The target was dTDP-4-dehydrorhamnose reductase from Parachlamydiaceae.

Target sequence: MKKIWICGASGMLGSHFKRLLTDRQIPFIGNDYRDIDITQLDQVSDFVRVQKISHIINCAAYTQVDKAEAEMKQAYLVNAVGPHHLGIAGRRHGARVIHFSTDYVFDGKGRSPYTEDHSCTPMGAYGMSKLAGEMKLLDEHEYSCIIRTSWLFGLPGKNFVETMLRLMNEKEQLRIVSDQIGRPTYCQDLAEAALNLLDEEGIYHFANAFETSWYQFAKEIYRQGQEMRLIRKDCHLEPIASHEYPTPAQRPAYSTLSTKKIESQLGRTPRPWQEALADYLVSYKKYQETQQSG

Starting binder sequence: SLQDKLQRKALDLVADIIFSDEIDNLVDDDDDILVLVAKRDFEWSEDGNRLSVFMTLDFFKVNKKNPAERELILTKEYTLEVSEDN

Here is the predicted structure of the unmutated complex.
């Protein structure tokens, strides 16, 4: 009998897993670091044993890419030590581990989509901590499943789409980086793909179809947002280069993940990110209406 | 592969450095340390059985309240090597 534990259940990705598992009537326990701190091995191991967890879905992560440059120890504790402990507990008590990683494991200097076999050379503290977590997990629990993703958006929580919707209603102009290329990923689609991989092993990449730039992503958010009346103000979108918008952590120029491996496993391709965006916006609009009528 | 082995060894080195007491002594309570790989040079042995990396690590003092500002305080060079047999 499957009993799923969602680490980081109140976060953006974890919330999508909770809704999906509820809809499919799959038993689960969801909690966060205040309940079970994955950086504490005894807490993790005892929980897995006592609750008879069969599958761990690790949505817990330190995700503040720029802040990681000033909190490197904390990023490593959550992103490396945490998955290491989940691997130990999974091995000890016969639980599978599904973990999520990042396109930041690559240096961003490629000219074609990164495959799962491409050498990892992270450029900053966030990517380094996530890669360390991948390796520590697999060292303890070689049958773990790791899914690397990119440009994640979902409901609830801060993400690029939510930020653009808010700012486009507040500002007359936005300057958006146009020379960073990657693939957007909707949490709903990622969670659905992950459920099909519950008993699989190895490293997979997942993202919604087609690469884009942050600028072009913003333009599509604007277009669809106006069409749905989520954006009620004219806002000029100006493309800029990365050097015009410095950030503490260096961003990759090209981070497109190849999804050929997961496509073969699933028997289908991820849908276009534009279609996933439309579904997000429908959910976002419904969420706002619920908040206003409540 | 030897590249995978070397990457694992390099990541372990960085983790050991980050959690060491020596790093904590380089800053006060208002700051933290960021360790980044500034340079990596790979060299295969002539027989192809060993791979070395010559790594330059930059150590930055970063203010916790203003992480965009950083000060390079130390640069160290490391050599790591792996082989088919170990």
């Amino acid at each position: 009998m499957k009993k799923i534990w969602i680490c980081g259940a109140s976060g953006m990705l974890g919330s999508h897993f909770k809704r999906l598992l509820t809809d499919r009537q799959i038993p689960f326990i969801g909690n966060d670091y205040r309940d079970i701190d994955i950086t504490q091995l005894d807490q993790v191991s005892d929980f897995v044993r006592v609750q008879k967890i069969s599958h761990i879905i690790n949505c817990a992560a330190y995700t503040q890419v720029d802040k990681a440059e000033a909190e490197m120890k904390q990023a490593y504790l959550v992103n490396a030590v945490g998955p290491h402990h989940l691997g130990i507990a999974g091995r000890r008590h016969g639980a599978r581990v599904i973990h999520f990683s990042t396109d930041y494991v690559f240096d961003g200097k490629g000219r074609s989509p990164y495959t799962e076999d491409h050498s990892c050379t992270p450029m900053g503290a966030y990517g380094m901590s996530k890669l360390a977590g991948e390796m520590k997990l697999l060292d303890e629990h070689e049958y773990s499943c790791i899914i690397r993703t990119s440009w994640l958006f979902g409901l609830p929580g801060k993400n690029f789409v939510e930020t653009m919707l808010r700012l486009m209603n507040e500002k007359e102009q936005l300057r958006i980086v146009s020379d960073q290329i990657g693939r957007p990923t909707y949490c709903q689609d990622l969670a659905e793909a992950a459920l099909n991989l519950l008993d699989e092993e190895g490293i997979y990449h997942f993202a919604n179809a087609f690469e884009t730039s942050w600028y072009q992503f913003a333009k599509e958010i604007y277009r669809q947002g106006q069409e749905m009346r989520l954006i009620r103000k004219d806002c000029h979108l100006e493309p800029i280069a990365s050097h015009e918008y410095p950030t503490p952590a260096q961003r990759p120029a090209y981070s497109t993940l190849s999804t050929k491996k997961i496509e073969s496993q699933l028997g289908r391709t991820p849908r276009p990110w534009q279609e996933a965006l439309a579904d997000y916006l429908v959910s976002y609009k419904k969420y706002q209406e619920t908040q206003q009528s409540g | 592969s030897l590249q995978d082995k070397l990457q694992r060894k390099a990541l372990d080195l960085v983790a050991d450095i980050i959690f060491s007491d020596e790093i904590d002594n380089l800053v006060d309570d208002d700051d933290d340390i960021l360790v980044l790989v500034a340079k990596r040079d790979f060299e295969w042995s002539e027989d192809g059985n060993r791979l070395s990396v010559f790594m330059t690590l930059d150590f930055f003092k970063v203010n916790k309240k203003n992480p965009a500002e950083r000060e390079l305080i130390l640069t160290k060079e490391y050599t790591l090597e792996v082989s088919e047999d170990n």

Nothing was measured at the bench; all structures and binding effects were computational predictions.

The first mutant carried V62M in the binder's second strand, where valine rested against target A70. The substitution likely made a far looser binder than the starting design, which served as the reference. No reliable complex emerged. A long methionine may have been hard to fit where a compact valine sat.

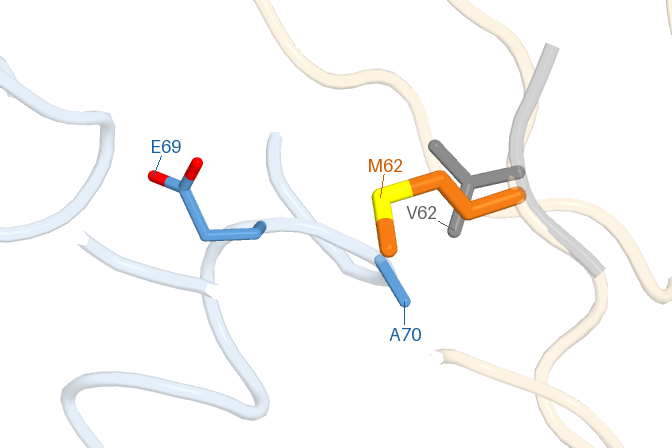
V62M, overlaid on the reference pose near target E69 and A70, with the old side chain gray, the new one orange and target residues blue. Only one of the repeated predictions is pictured each time, with dashes for its possible hydrogen bonds; the text goes by what most predictions agree on, which may be fewer bonds.

I18V shortened a side chain of the binder's first helix that touched target M72, K73 and Y76. The calculation suggested much poorer binding. The binder's placement became uncertain, perhaps because valine could not reach across this patch.

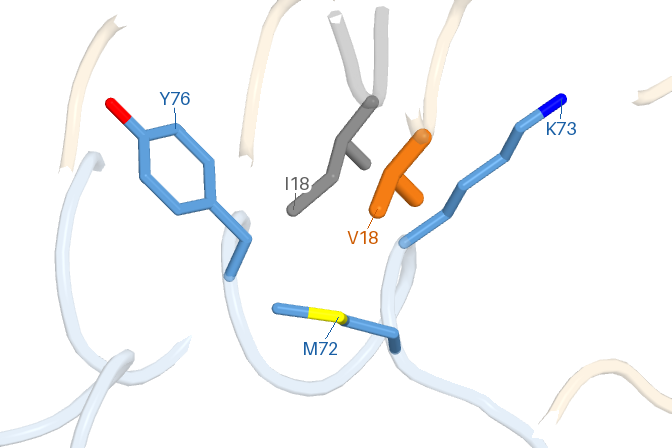
I18V beside target M72, K73 and Y76.

In the same helix, L11H replaced a leucine lying against target L131 and M135. This mutant was predicted to bind far less strongly than the reference. It had no dependable pose; a polar ring probably suited these hydrophobic neighbors poorly.

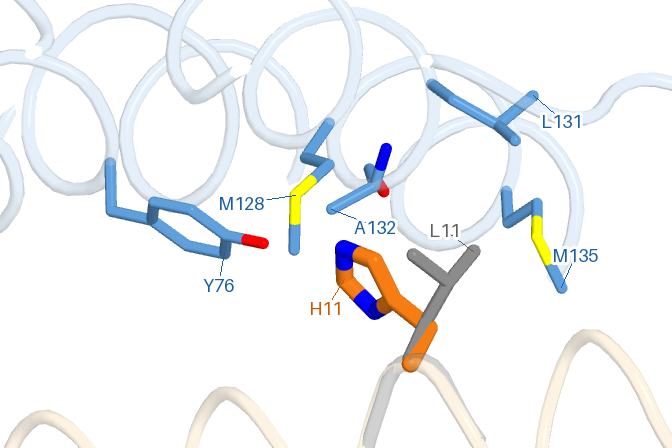
L11H, overlaid on the reference pose among target Y76, M128, L131, A132 and M135.

Q3G removed a side chain near the start of that helix that only grazed target S119. Modelled recognition of the target was much poorer, with no clear docking arrangement. So faint a contact hardly explained the loss, although glycine may have destabilized the helix.

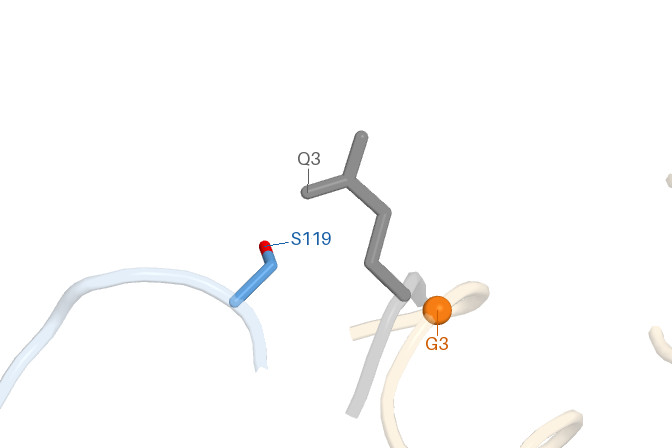
Q3G near target S119.

P67E put an acid in a binder loop where proline touched target A70. It likely loosened binding greatly, and the complex could not be modelled with confidence. Proline's rigid ring may have been holding the loop in shape.

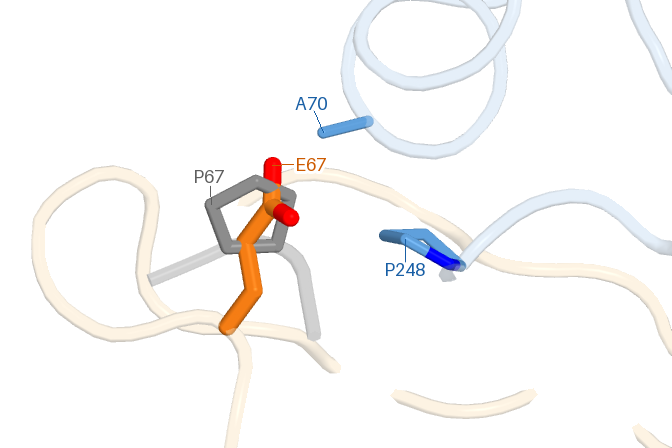
P67E, overlaid on the reference pose near target A70 and P248.

In the binder's first strand, L36M exchanged a leucine resting on target G124 for an unbranched side chain. The prediction pointed to much poorer binding and gave no trustworthy pose. Since both residues are hydrophobic, leucine's shape probably mattered.

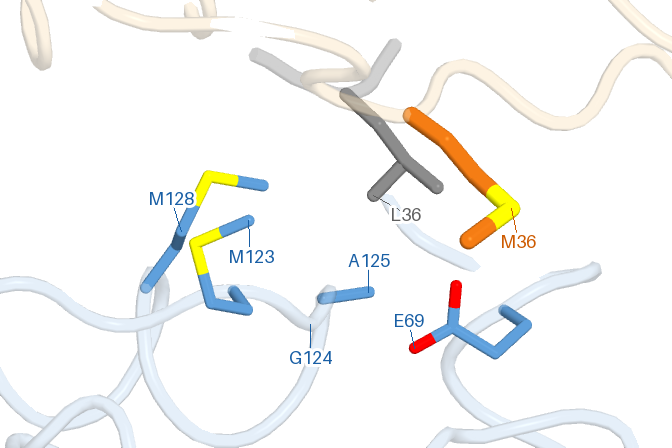
L36M with target E69, M123, G124, A125 and M128.

P67K replaced the binder's loop proline, next to target A70, with a positively charged residue. Computed binding was far weaker than that of the reference, and the pose was unresolved. With opposite charges faring alike, loss of proline was the simplest explanation.

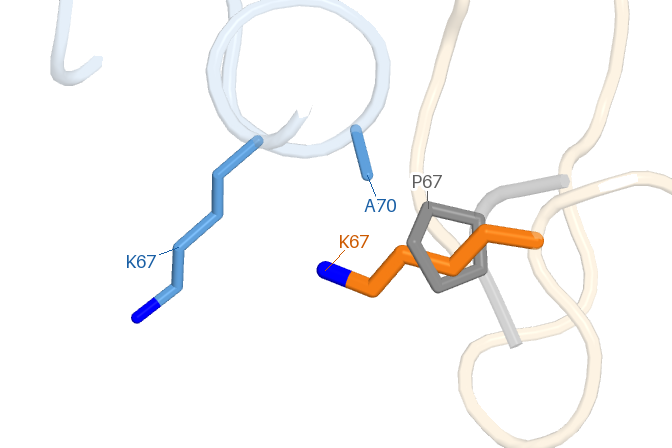
P67K, overlaid on the reference pose near the target's K67 and A70.

Q7V altered a glutamine in the binder's helix that hydrogen-bonded to the backbone of target C120 and leaned on target L131. Predicted recognition was poorer. Valine only brushed target C120, T121, P122 and L131, and the binder shifted. Binder L11 gained target M128, binder L36 moved from target G124 to A70, and binder V37 formed a backbone hydrogen bond with target E69. Binder L34 and V62 lost target E69 and A70, respectively. Valine was probably too short to anchor this part of the helix.

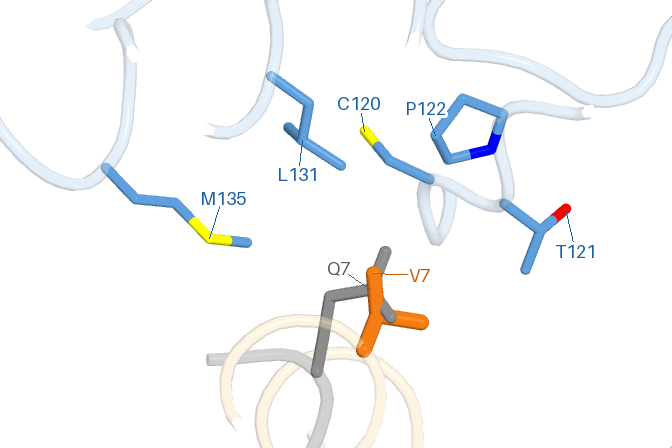
Q7V with target C120, T121, P122, L131 and M135.

Q7G removed altogether the side chain that reached target C120 and L131. The likely result was a far looser binder, for which no convincing pose appeared. Glycine offered even less reach than valine and may also have weakened the helix.

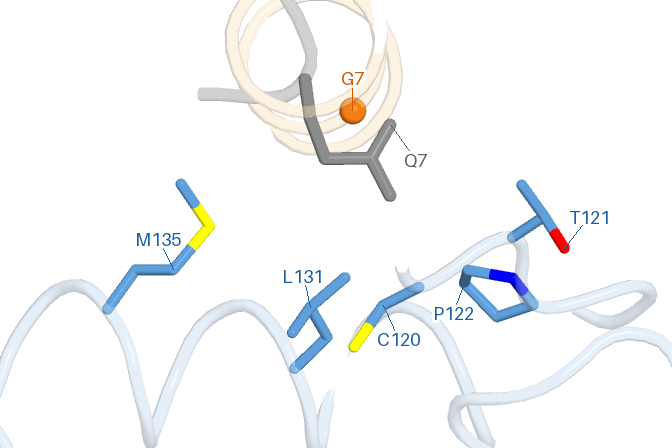
Q7G with target C120, T121, P122, L131 and M135.

L36W placed a large aromatic ring where the binder's leucine met target G124. Modelling suggested much poorer binding. Tryptophan touched target M123, G124 and Q250, while binder L11 and D32 gained target M128 and A70, respectively. However, the salt bridges from binder D12 to target K136 and from binder R70 to target E69 disappeared. The extra bulk may have disturbed the wider fit despite its new contacts.

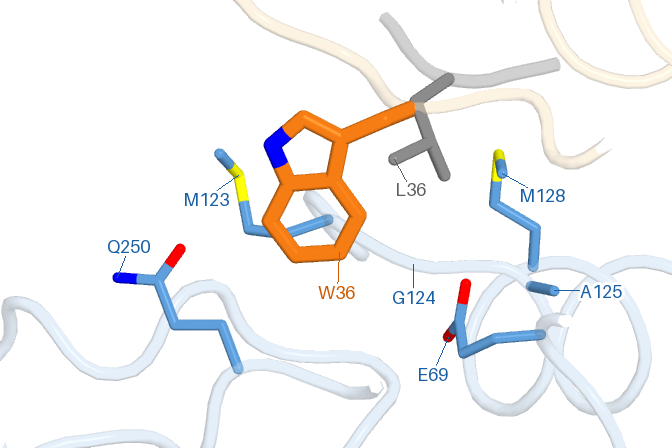
L36W with nearby target residues, including M123, G124 and Q250.

F19Y added a hydroxyl to a ring on the binder's helix that nestled against target K73, Y76 and L77. The mutant was expected to bind far less strongly than the reference, and it could not be placed reliably. The hydroxyl may have lacked room or a hydrogen-bonding partner.

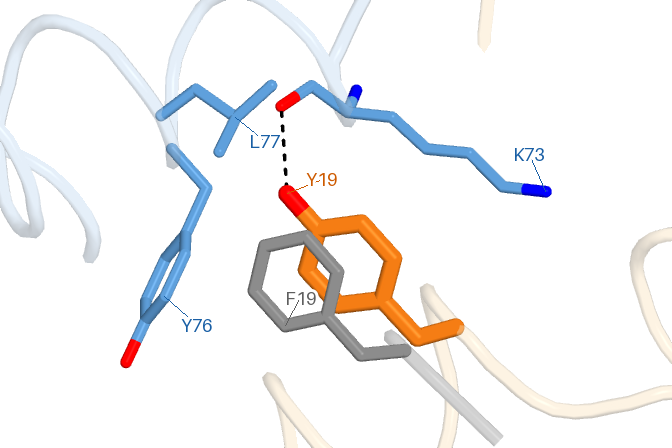
F19Y beside target K73, Y76 and L77.

Q3E, still on the unchanged starting design, converted the glutamine that grazed target S119 into an acid. Predicted recognition was far better, and this mutant became the reference. Glutamate made no persistent target contact; elsewhere, binder D32 gained target A70 and binder V14 lost target M128. These contacts did not explain the gain. Glutamate near a helix's amino terminus often stabilizes it, a possibility consistent with the opposite result for glycine.

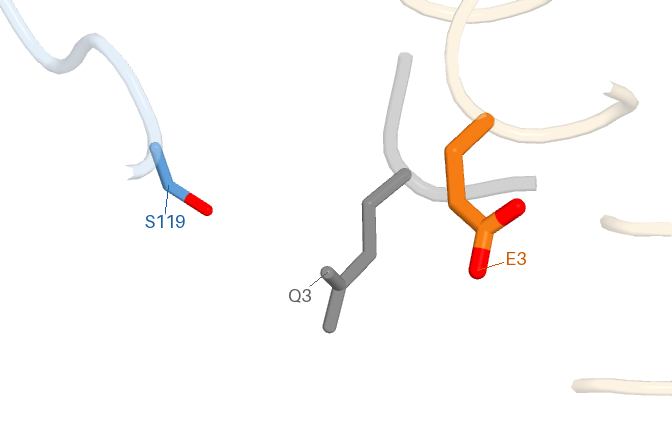
Q3E near target S119.

With Q3E retained, I23F enlarged a binder loop residue that lightly touched target K73. It likely made the binder far looser than the new reference. No well-defined complex remained to show why, although the ring may have crowded the loop.

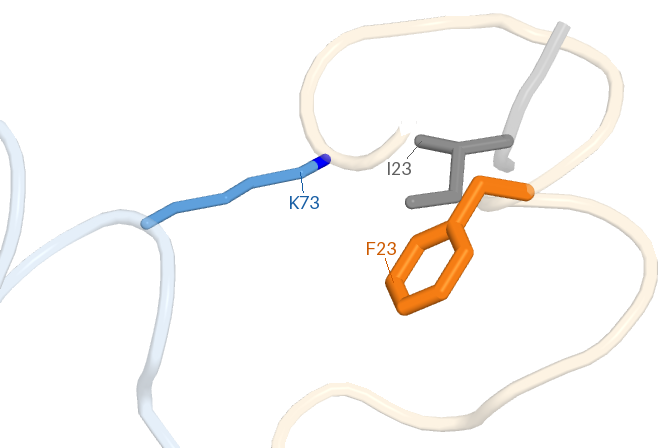
I23F near target K73.

V37E introduced a charge into the binder's first strand, where valine had only skimmed target M128. The calculation indicated better binding, and the mutant carrying Q3E and V37E became the reference. Glutamate lay against target Q250, and the pose shifted. Binder L11 and V14 gained target M128, although binder L11, D12 and I18 lost their respective contacts with target M135, K136 and Y76. The benefit may have come from resettling around target M128 as much as from glutamate's polar neighbor.

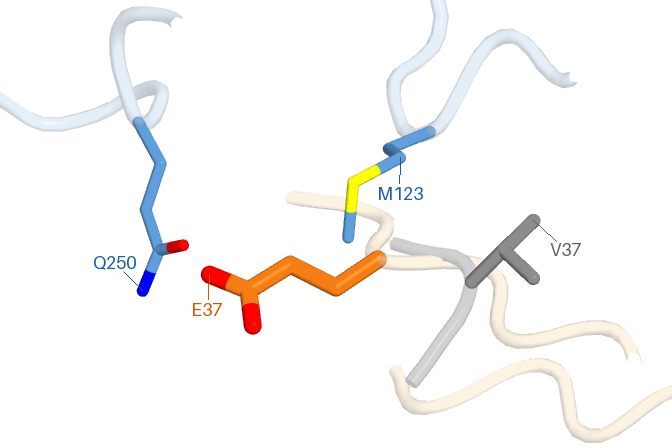
V37E near target M123 and Q250, with the previous binder overlaid on the new pose.

L34P changed a residue in the binder's first strand that now touched target M72. The mutant was predicted to bind about as strongly as the reference and was not kept. Proline contacted target A70 and M72, and this preserved packing may have explained why a residue usually unwelcome in strands was tolerated.

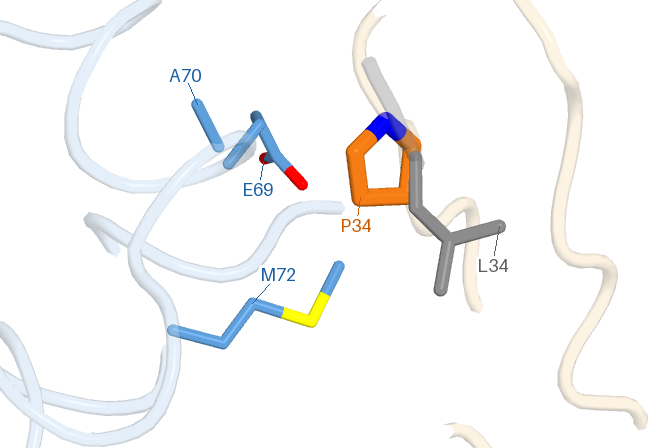
L34P with target E69, A70 and M72.

Q7M replaced the binder glutamine that hydrogen-bonded to target C120 and now touched target L131 and M135. Modelled recognition remained about the same, so the reference stood. Methionine gave up the hydrogen bond but lay against target T121, L131 and M135, while binder R40 lost its packing against target T121 and P122. Side-chain reach therefore seemed more important than the bond, although valine and glycine had been tried in an earlier background.

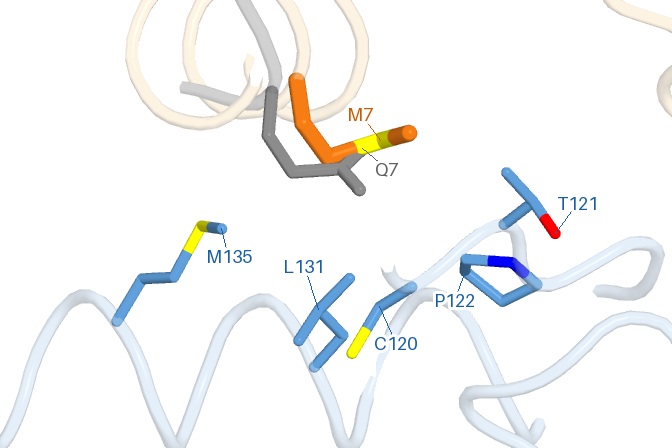
Q7M with target C120, T121, P122, L131 and M135.

I18M put a longer, flexible side chain where the binder's isoleucine met target M72 and K73. It likely left the binder neither tighter nor looser, and was not adopted. Methionine kept target M72 and traded K73 for Y76 and A125. It apparently had the reach that valine had lacked in the earlier pose.

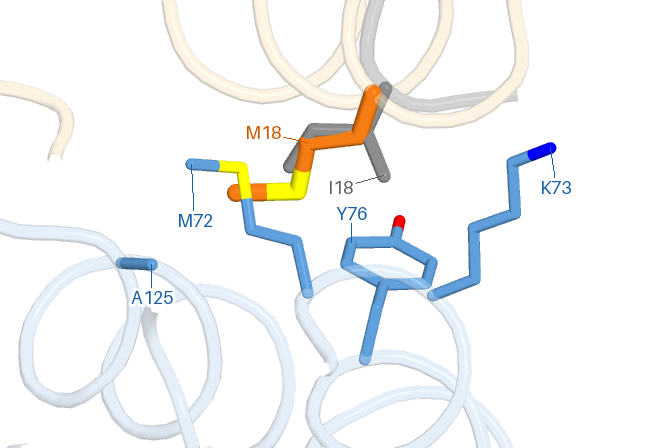
I18M with target M72, K73, Y76 and A125.

The best design carried Q3E and V37E. It had a confidently modelled interface and was predicted to bind far better than the starting design.

Final binder sequence: SLEDKLQRKALDLVADIIFSDEIDNLVDDDDDILVLEAKRDFEWSEDGNRLSVFMTLDFFKVNKKNPAERELILTKEYTLEVSEDN

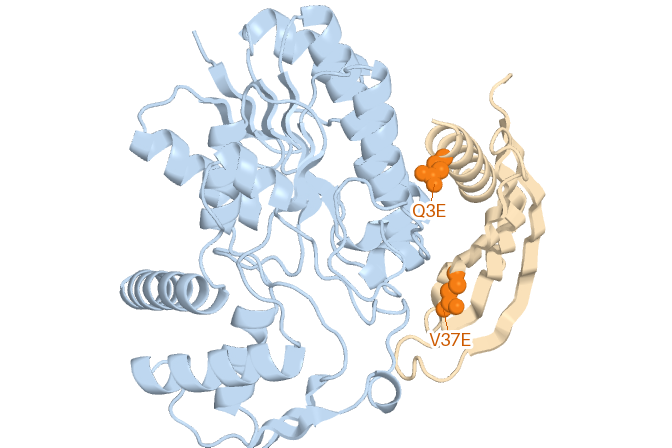
The final complex, with the target pale blue, the binder pale orange and the Q3E and V37E side chains as orange spheres.

Overall, the predictions favored a binder whose helix covered the target's hydrophobic surface. This meant a long side chain, glutamine or methionine, at position 7 against target L131 and M135; leucine at 11 and valine at 14 against target M128; isoleucine or methionine at 18 against target M72; and phenylalanine at 19 against target K73, Y76 and L77. Salt bridges from binder R8 to target D139 and from binder D24 to target K73 flanked this patch.

In the preferred pose, the binder's first strand supplied L36 against target M72 and M128, with hydrogen bonds from binder L36, A38 and R40 to target E69, M123 and P122, respectively. Binder V62 and P67 met target P248. The predictions favored glutamate at binder positions 3 and 37 and accepted leucine or proline at 34. At least before V37E shifted the pose, they disfavored glycine at 3 or 7, valine at 7 or 18, added polarity at 11 or 19, longer or bulkier side chains at 23, 36 or 62, and a charged residue in place of the proline at 67.